# Substitutions at the interface between a nanobody and a Corallococcus DUF5666 protein

The surface covered by the binder consisted of short stretches of β-strand and an adjoining loop on a DUF5666 domain-containing protein from Corallococcus. It offered aromatic and aliphatic side chains for packing, along with backbone groups free to form hydrogen bonds. All structures and binding outcomes described here were computed, and none was measured.

Target sequence: MVDAIYTGMVYSVSSKEVVISDKGTHLPLEIGAGTRVLRDGKAISVTQLKEGEKVRAVVNLVGKSHTREIAVLTGAKARRAAGLR

Starting nanobody (VHH) sequence: QVQLVESGGGLVQAGGSLRLSCAASGRTSSVAAMGWFRQAQGKEREFVATIDRFTGDTYYTNSVKGRFTISRDDATNTVYLQMNSLKPEDTAIYYCAALVIRGLVNVKREKHYNYWGQGTQVTVSS

Predicted starting complex, target first:
């Protein structure tokens, strides 16, 4: 099992794709039926994400990559989170 | 398609200033970043500066930090490079470039830019 963890700012949002950015790197994340999006520990729809929110994304890399989870980071967690590198 | 036209190049003495302009036209709504690369004679083209259209974030190569300022006028789809304290080492053809996000990209990487202008010569004499 190989999951990659990315931290970045929400750059753009659609029902099928969230782009996150950090220090000039932009990563499109494909949104599928199994993708969980969380704010304050509660599930939200992907379109409720706002540009500029800091998020942690968990992407499964086994076979075809797919996004497992995008969680909004707030407070101290947002300040300490690592970038996309 | 996106068309980019540079202007403002020329000959200037060391210590002087120039302002480059790059006007974008065509299907510009998908452009996420616009910036400048330069190519000195006999060298590979290198990143100079870029500005993100939506966030306003700016990025510079180390050798130009503090001397060059990139800015954008959204009303005219134009990006500017104010170049101060010019050195002979800044002599190059300066190219405007525009980036559309199609997969993982980095705004400092030449290979991630989709559209290019024809270039404008900047020559800094000692």
């Amino acid at each position: 099992m190989v999951d990659a963890i990315y931290t970045g700012m929400v750059y753009s949002v659609s029902s099928k794709e969230v782009v996150i950015s950090d220090k000039g790197t932009h990563l499109p994340l494909e949104i599928g039926a199994g993708t969980r999006v969380l704010r304050d520990g509660k599930a939200i729809s992907v379109t409720q994400l706002k540009e500029g929110e800091k998020v942690r994304a968990v992407v499964n890399l086994v076979g075809k990559s797919h996004t497992r989870e995008i969680a909004v980071l707030t407070g101290a967690k947002a300040r300490r989170a690592a970038g996309l590198r | 398609q996106v068309q980019l036209v540079e202007s403002g190049g020329g000959l200037v003495q060391a210590g002087g200033s120039l302002r480059l302009s790059c006007a974008a036209s065509g299907r510009t709504s998908s452009v996420a970043a616009m910036g400048w690369f330069r190519q000195a004679q006999g060298k590979e083209r290198e990143f100079v500066a870029t500005i993100d259209r939506f966030t306003g974030d700016t990025y510079y190569t180390n050798s130009v930090k503090g001397r060059f300022t990139i800015s954008r006028d959204d009303a005219t789809n134009t990006v500017y490079l104010q170049m101060n304290s010019l050195k002979p080492e800044d002599t190059a053809i300066y190219y405007c470039a525009a980036l559309v996000i199609r997969g993982l990209v980095n705004v400092k990487r030449e290979k991630h830019y989709n559209y290019w202008g024809q270039g404008t010569q900047v020559t800094v004499s000692s």

Residues were numbered sequentially along each chain, not by an antibody scheme. Target residues are marked as such throughout, and all others belong to the binder.

In the starting model, CDR2 gathered around target Tyr11 and reached target Lys23, Gly24 and His26. CDR3 ran alongside the target segment from Gly24 to Leu27, pairing with it backbone to backbone. Each candidate was made from, and compared with, the best design up to that point, termed the reference.

## The CDR3 pairing and the face of target Tyr11

The first candidate combined Ala32 to Val with Val107 to Tyr. Ala32, in CDR1, grazed target Tyr11, while Val107, in CDR3, lay against target Gly24 and shared a backbone hydrogen bond with it. By the model's reckoning, this variant was a far weaker binder than the reference. It could not be placed reliably on the target, perhaps because one or both larger side chains lacked room.

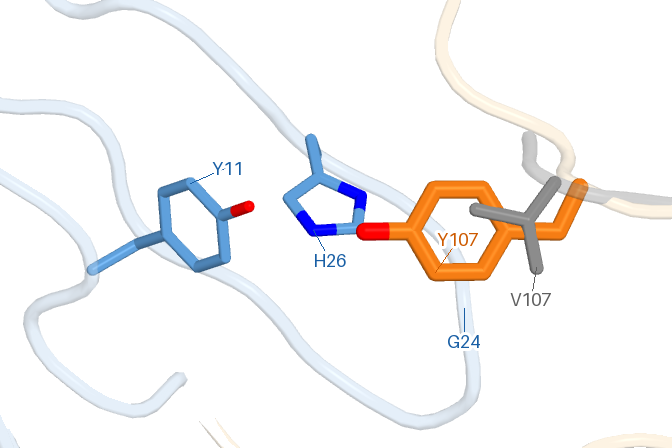
Val107 to Tyr, overlaid on the reference pose, with the old side chain in gray, the new one in orange and target Tyr11, Gly24 and His26 in blue. Throughout, dashed lines are the polar contacts of just the one model drawn; only those that persist from model to model count as bonds in the text.

Phe54 to Trp, Ile101 to Val and Val105 to Phe were made together. Phe54 rested on target Tyr11, Ile101 spanned target Tyr11 and His26, and Val105 met target His26 through both packing and backbone pairing. Introducing these substitutions greatly decreased the predicted affinity. No dependable binding mode emerged, and reshaping so much of the surface around the two target rings may have spoiled their fit.

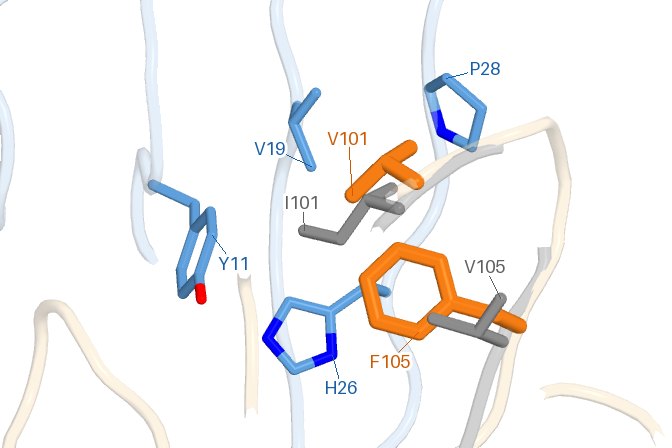
Val105 to Phe and Ile101 to Val, with target Tyr11, Val19, His26 and Pro28.

The next candidate carried Val100 to Gln and Leu104 to Ile. Val100 had no persistent partner on the target, whereas Leu104 lay across target Thr25 and Leu27. According to the prediction, the pair probably left the binder holding the target less tightly. Gln100 stayed out of contact, and Ile104 kept target Leu27 but lost target Thr25. That loss could have contributed, as could an indirect effect of Gln100 on the shape of CDR3.

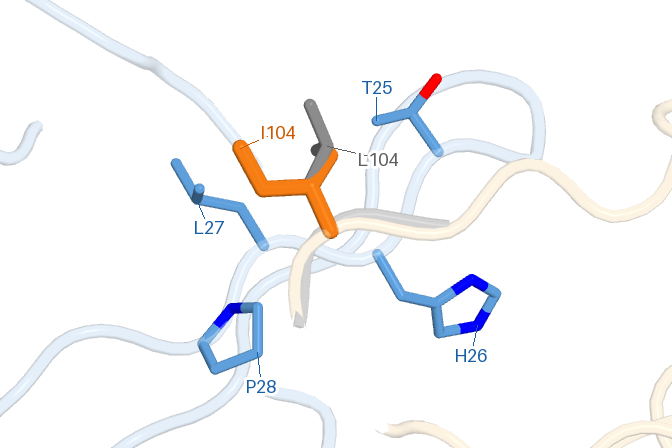
Leu104 to Ile beside target Thr25, His26, Leu27 and Pro28.

Leu104 to Ile was then combined with Val100 to Glu and Asn114 to Asp. Of the original residues, only Leu104 had steady contacts, with target Thr25 and Leu27. If tested, this candidate would be expected to come out far behind the reference. The model found no convincing complex. The added carboxylates might have disturbed CDR3, but there were no contacts from which to judge.

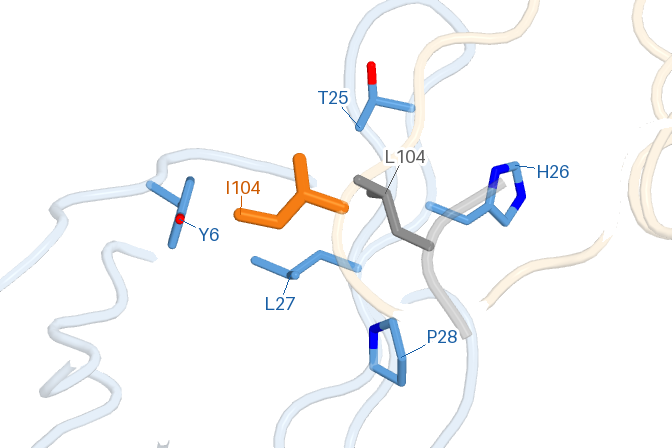
Leu104 to Ile, with target Tyr6 and the target segment from Thr25 to Pro28.

Phe54 to Tyr added a hydroxyl to the ring lying on target Tyr11, and the accompanying Val107 to Ile enlarged the residue paired with target Gly24. When introduced into this binder, the two impaired predicted binding. Both new residues retained their predecessors' contacts, so the interactions did not explain the decline.

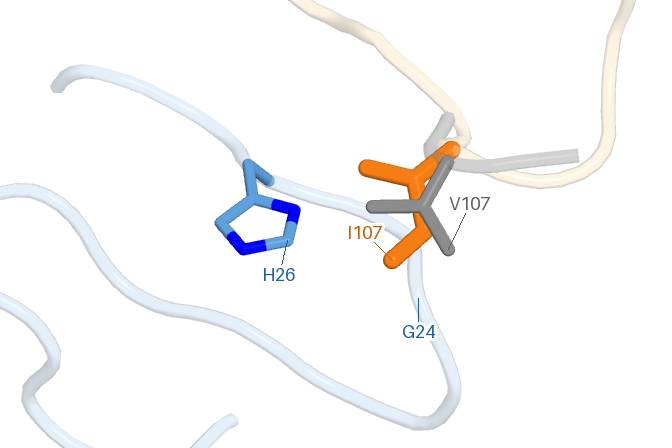
Val107 to Ile near target Gly24 and His26.

Phe54 to Lys was paired with Asn106 to Thr, replacing the ring on target Tyr11 and an amide hydrogen-bonded to target Thr25. In the computed comparison, the pair seemed to help binding, and this candidate became the reference. Lys54 still lay against target Tyr11, now also hydrogen-bonding to its backbone, and it packed against target Glu51 and formed a salt bridge with it. Thr106 preserved the bond to target Thr25. Lysine plausibly suited this site because its methylene chain could cover the ring while its charged tip reached polar partners, although the substitutions were not made singly.

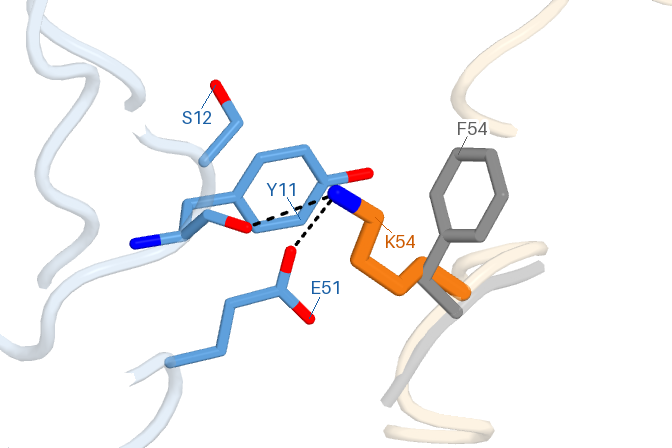
Phe54 to Lys, with target Tyr11, Ser12 and Glu51.

## Position 52 and the patch at target Thr25 and Leu27

With Lys54 and Thr106 carried forward, Asp52 to Thr and Leu104 to Ala were introduced. Asp52 had hydrogen-bonded to target Tyr11 and His26 while packing against the former, and Leu104 had covered target Thr25 and Leu27. The model rated this variant a much weaker binder than the reference and gave it no reliable placement. Threonine probably could not reproduce the carboxylate's bonds, and alanine offered little packing surface; either might have accounted for the loss.

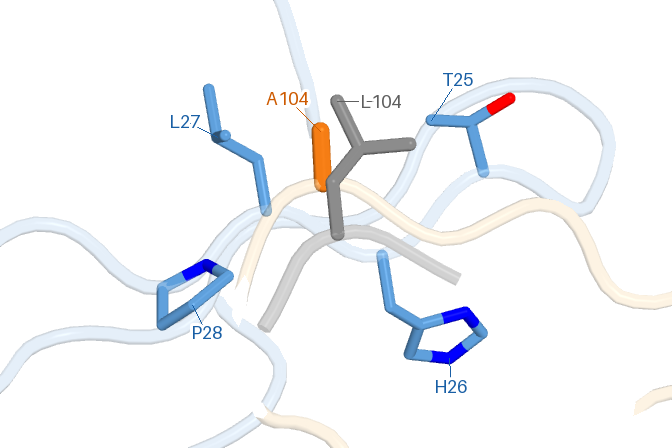
Leu104 to Ala beside target Thr25, His26, Leu27 and Pro28.

Another candidate joined Leu104 to Ile with the reversion Thr106 to Asn. Both outgoing residues contacted target Thr25, and Leu104 also touched target Leu27. Introducing the pair left the predicted affinity about unchanged, and the reference was kept. Asn106 bonded to target Thr25, while Ile104 packed only against target Leu27. Since the earlier gain survived without Thr106, Lys54 was its likelier source. The result also suggested that the previous losses with Ile104 owed something to the accompanying substitutions.

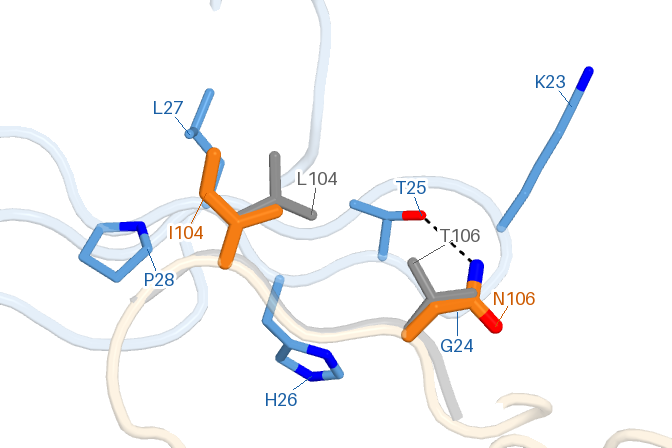
Leu104 to Ile and Thr106 to Asn along the target segment from Lys23 to Pro28.

Asp52 to Lys, Lys54 to Tyr and Tyr59 to Asn all fell in CDR2. Asp52 had bridged target Tyr11 and His26, Lys54 had engaged target Tyr11 and Glu51, and Tyr59 had leaned on target Lys23 and Gly24. As modelled, the set probably left the nanobody binding far less tightly. No credible pose was obtained, consistent with the combined cost of reversing the charge at position 52, removing a salt bridge and shrinking the cover over the target loop.

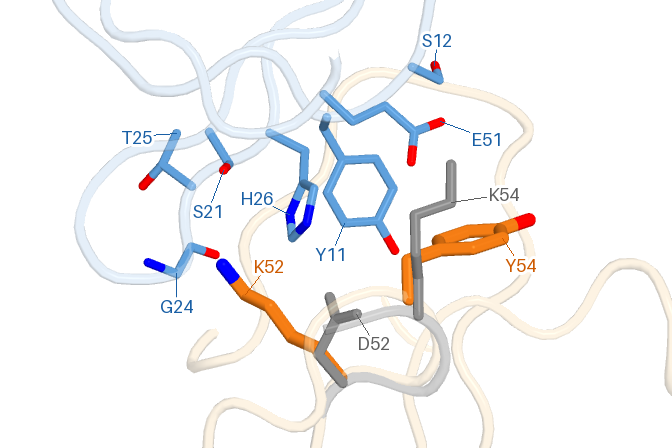
Lys54 to Tyr and Asp52 to Lys, overlaid on the reference pose, with target residues including Tyr11, His26 and Glu51.

Leu104 to Arg, Lys108 to Met and His112 to Asp redistributed charge within CDR3. Leu104 had rested on target Thr25 and Leu27, while the other two made no lasting contact. In a test, this candidate would be predicted to finish ahead of the reference, which it therefore replaced. Arg104 kept both packing partners, Met108 brushed target Lys23, and Asp112 remained out of contact. Arginine's aliphatic stem apparently stood in for leucine, and removing Lys108 may have eased repulsion from target Lys23. The gain could not be assigned to any one substitution.

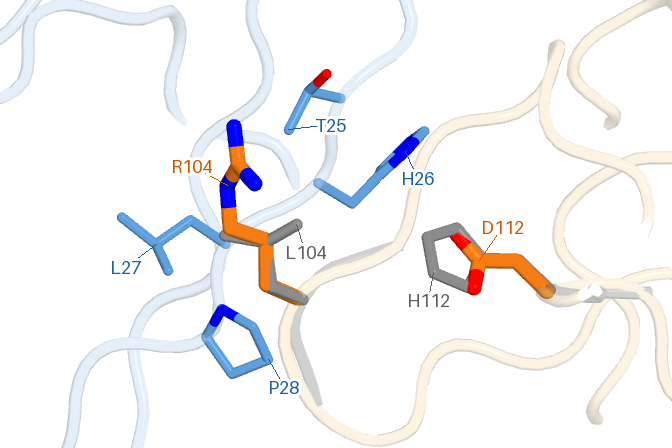
Leu104 to Arg and His112 to Asp, with target Thr25, His26, Leu27 and Pro28.

## Around target His26 and the adjoining loop

The reference, now also carrying Arg104, Met108 and Asp112, received Asp52 to Tyr, Tyr59 to Ile and Gly103 to Tyr. Asp52 still bonded to target Tyr11 and His26, and Gly103 skimmed target His26 and Pro28. Tyr59 now supplemented its packing on the loop with a hydrogen bond to the backbone of target Gly24. In this binder, the substitutions severely impaired predicted binding, and no trustworthy complex was found. The new rings may have crowded target His26, and isoleucine had no hydroxyl to offer target Gly24.

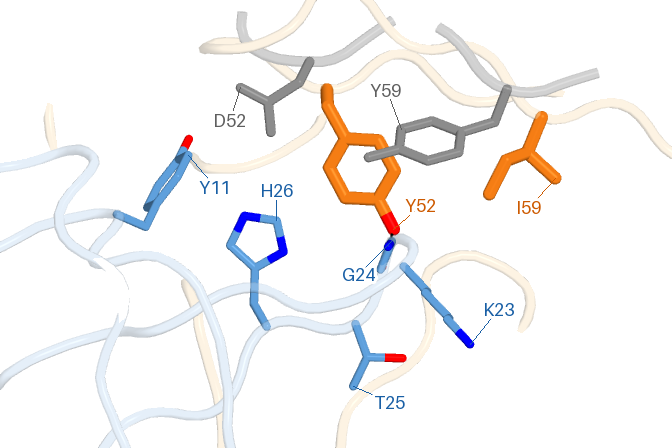
Asp52 to Tyr and Tyr59 to Ile, with target Tyr11 and the target segment from Lys23 to His26.

Ile101 to Tyr altered the residue spanning target Tyr11 and His26, and Arg104 to Ser shortened the one lying over target Thr25 and Leu27. By computation, the pair seemed to hurt binding greatly. Tyr101 kept both packing partners and even gained a hydrogen bond to target His26, but Ser104 made only glancing contact from target Thr25 to Pro28. The extra bond apparently could not offset lost packing at position 104, a poorer fit of the large ring at position 101, or both.

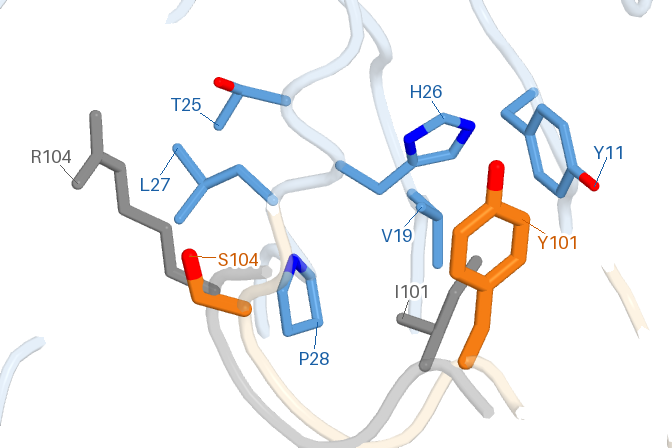
Ile101 to Tyr and Arg104 to Ser, with target residues including Tyr11, Thr25, His26 and Leu27.

Asp52 to Ser and Tyr59 to Arg replaced, respectively, the link to target Tyr11 and His26 and the ring against target Lys23 and Gly24. By the model's estimate, the variant was a far weaker binder than the reference. The nanobody moved: Ser52 bonded to the backbone of target Asp3, Arg59 grazed target Val2 and Val62, and Val105 no longer packed against target His26. These new contacts more likely reflected loss of the original anchoring than a useful alternative site.

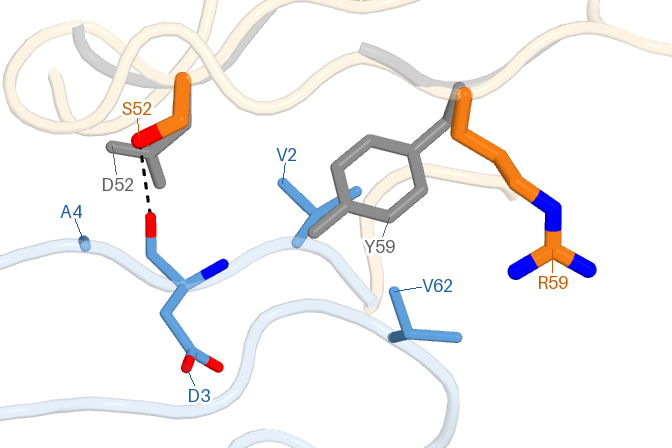
Asp52 to Ser and Tyr59 to Arg, with the reference binder overlaid on the new pose near target Val2, Asp3, Ala4 and Val62.

The following candidate carried Ala32 to Ile, Asp52 to Ile and Thr106 to Asp. Ala32 had lightly touched target Tyr11, Asp52 had bonded to target Tyr11 and His26, and Thr106 had bonded to target Thr25. Introducing the three sharply decreased the computed affinity and left the pose unresolved. Isoleucine's side chain could not hydrogen-bond at position 52, a plausible cause, although bulk at position 32 or charge at position 106 could also have mattered.

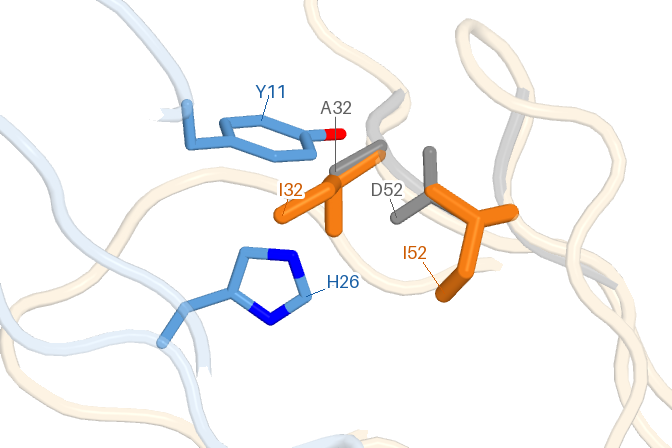
Asp52 to Ile and Ala32 to Ile, overlaid on the reference pose beside target Tyr11 and His26.

Asp52 to Gly, Tyr59 to Val and Arg104 to Ile affected the partners of target Tyr11 and His26, of target Lys23 and Gly24, and of target Thr25 and Leu27, respectively. The prediction was that they probably left the nanobody bound much less tightly. No reliable arrangement was found. Because Ile104 had been tolerated in an earlier background, the loss of two hydrogen-bonding CDR2 side chains was the more plausible explanation.

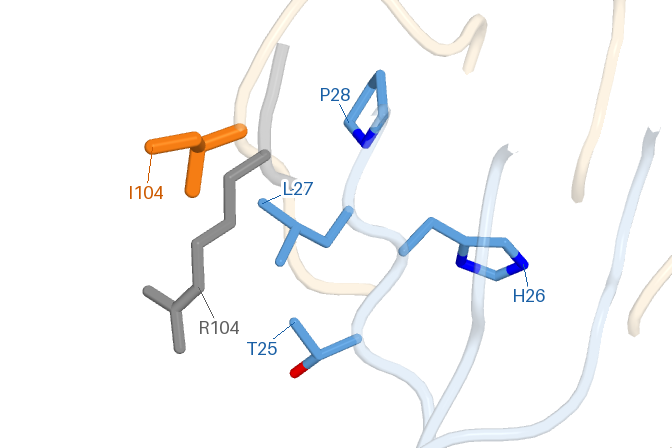
Arg104 to Ile, overlaid on the reference pose beside the target segment from Thr25 to Pro28.

## The length of CDR3 and its CDR2 neighbours

Arg109 to Asn and Glu110 to Leu removed two opposite charges from a stretch of CDR3 with no steady target contact. If tested, this candidate would be expected to come out roughly level with the reference, and it was not carried forward. Neither new residue engaged the target, which presumably explained the tolerance.

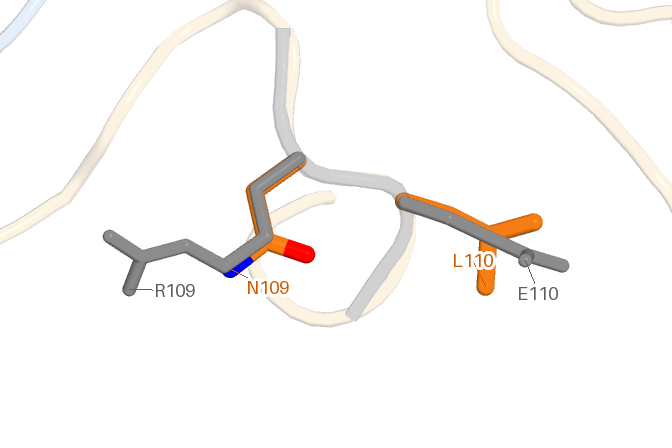
Arg109 to Asn and Glu110 to Leu, with no target residue near enough to be drawn.

Arg104 to Pro, Thr106 to Gln and Met108 to Arg were made together. Arg104 had covered target Thr25 and Leu27, Thr106 had bonded to target Thr25, and Met108 had just reached target Lys23. When introduced, the set had little effect on predicted binding, and the reference stood. Pro104 rested on target Leu27 and Pro28. Gln106 kept the bond to target Thr25 and lay against target Gly24, and both it and Arg108 bonded to the backbone of target Lys23. The additional bonds brought no net benefit, possibly because long, flexible side chains are costly to immobilize.

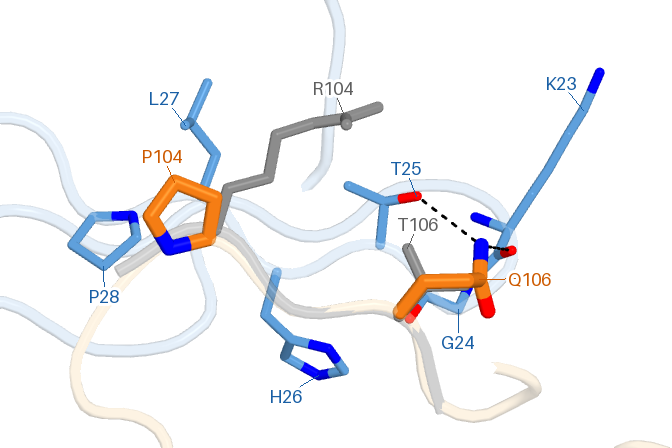
Arg104 to Pro and Thr106 to Gln along the target segment from Lys23 to Pro28.

Asp52 to Thr was next combined with Gly103 to Pro and Val105 to Leu. All three outgoing residues met target His26: Asp52 by a hydrogen bond, Gly103 marginally, and Val105 by packing and backbone pairing. On computed evidence, the combination seemed to hurt binding badly, and no well-defined complex resulted. Besides the missing carboxylate, the restricted backbone of proline or the loss of strand-favoring valine might have upset the pairing.

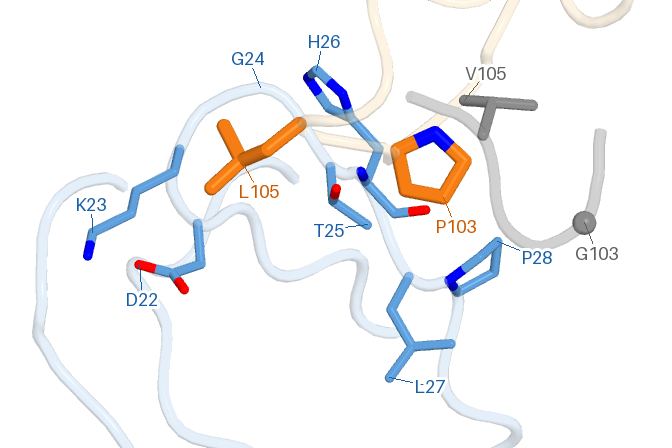
Gly103 to Pro and Val105 to Leu, overlaid on the reference pose along the target segment from Asp22 to Pro28.

Lys54 to Arg and Ile101 to Val each preserved side-chain character. Lys54 had contacted target Tyr11 and Glu51, and Ile101 had packed against target Tyr11 and His26. The model judged this variant a far weaker binder than the reference. The pose shifted, leaving Arg54 without a steady partner and Val101 only grazing target His26. Exact length and shape therefore appeared to matter at one or both positions.

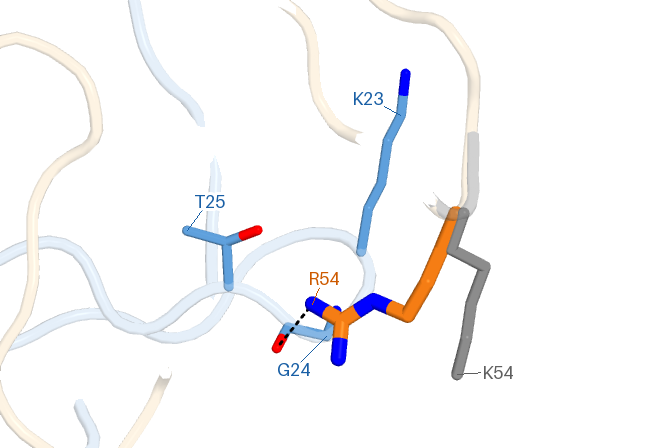
Lys54 to Arg, with the reference binder overlaid on the new pose and target Lys23, Gly24 and Thr25 drawn.

## The whole interface

The best design overall carried Phe54 to Lys, Leu104 to Arg, Asn106 to Thr, Lys108 to Met and His112 to Asp. It was predicted to bind far better than the starting nanobody, and its interface was modelled with confidence.

Final sequence: QVQLVESGGGLVQAGGSLRLSCAASGRTSSVAAMGWFRQAQGKEREFVATIDRKTGDTYYTNSVKGRFTISRDDATNTVYLQMNSLKPEDTAIYYCAALVIRGRVTVMREKDYNYWGQGTQVTVSS

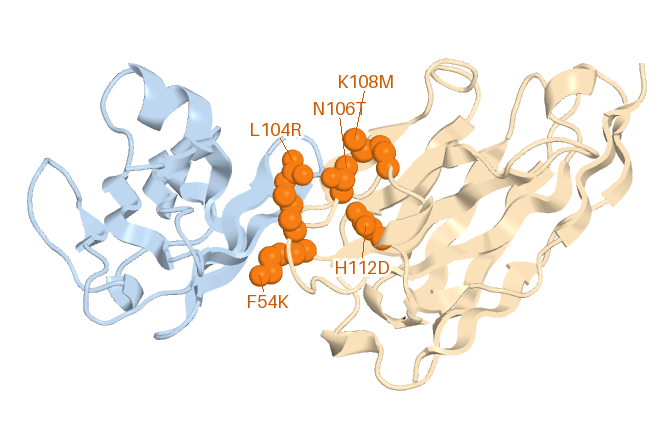
The final complex, with the target in pale blue, the binder in pale orange and the side chains that differ from the start as orange spheres.

The predictions favored a binder that held target Tyr11 and His26 with a short hydrogen-bonding carboxylate, Asp52, and an aliphatic side chain, Ile101, while Tyr59 covered target Lys23 and Gly24. Every candidate that replaced one of these fared far worse, although none was changed alone, and Tyr59 was only ever changed together with Asp52. At position 54 the preferred designs had lysine, which could both lie on target Tyr11 and reach target Glu51. Thr55 also packed against target Tyr11 but was never varied.

Along CDR3, the predictions favored Val105 and Val107 paired with the backbone of target His26 and Gly24, and a neutral polar residue at position 106 (Thr, Asn or Gln) bonded to target Thr25. Position 104 accepted Leu, Arg, Ile or Pro in suitable combinations, each with enough aliphatic surface to pack against target Leu27. Positions 108 to 110 and 112 tolerated changes of charge. With the caveat that all were tried alongside other substitutions, the predictions argued against Ala or Ser at position 104, Gln or Glu at position 100, and added bulk at positions 32, 103, 105 and 107.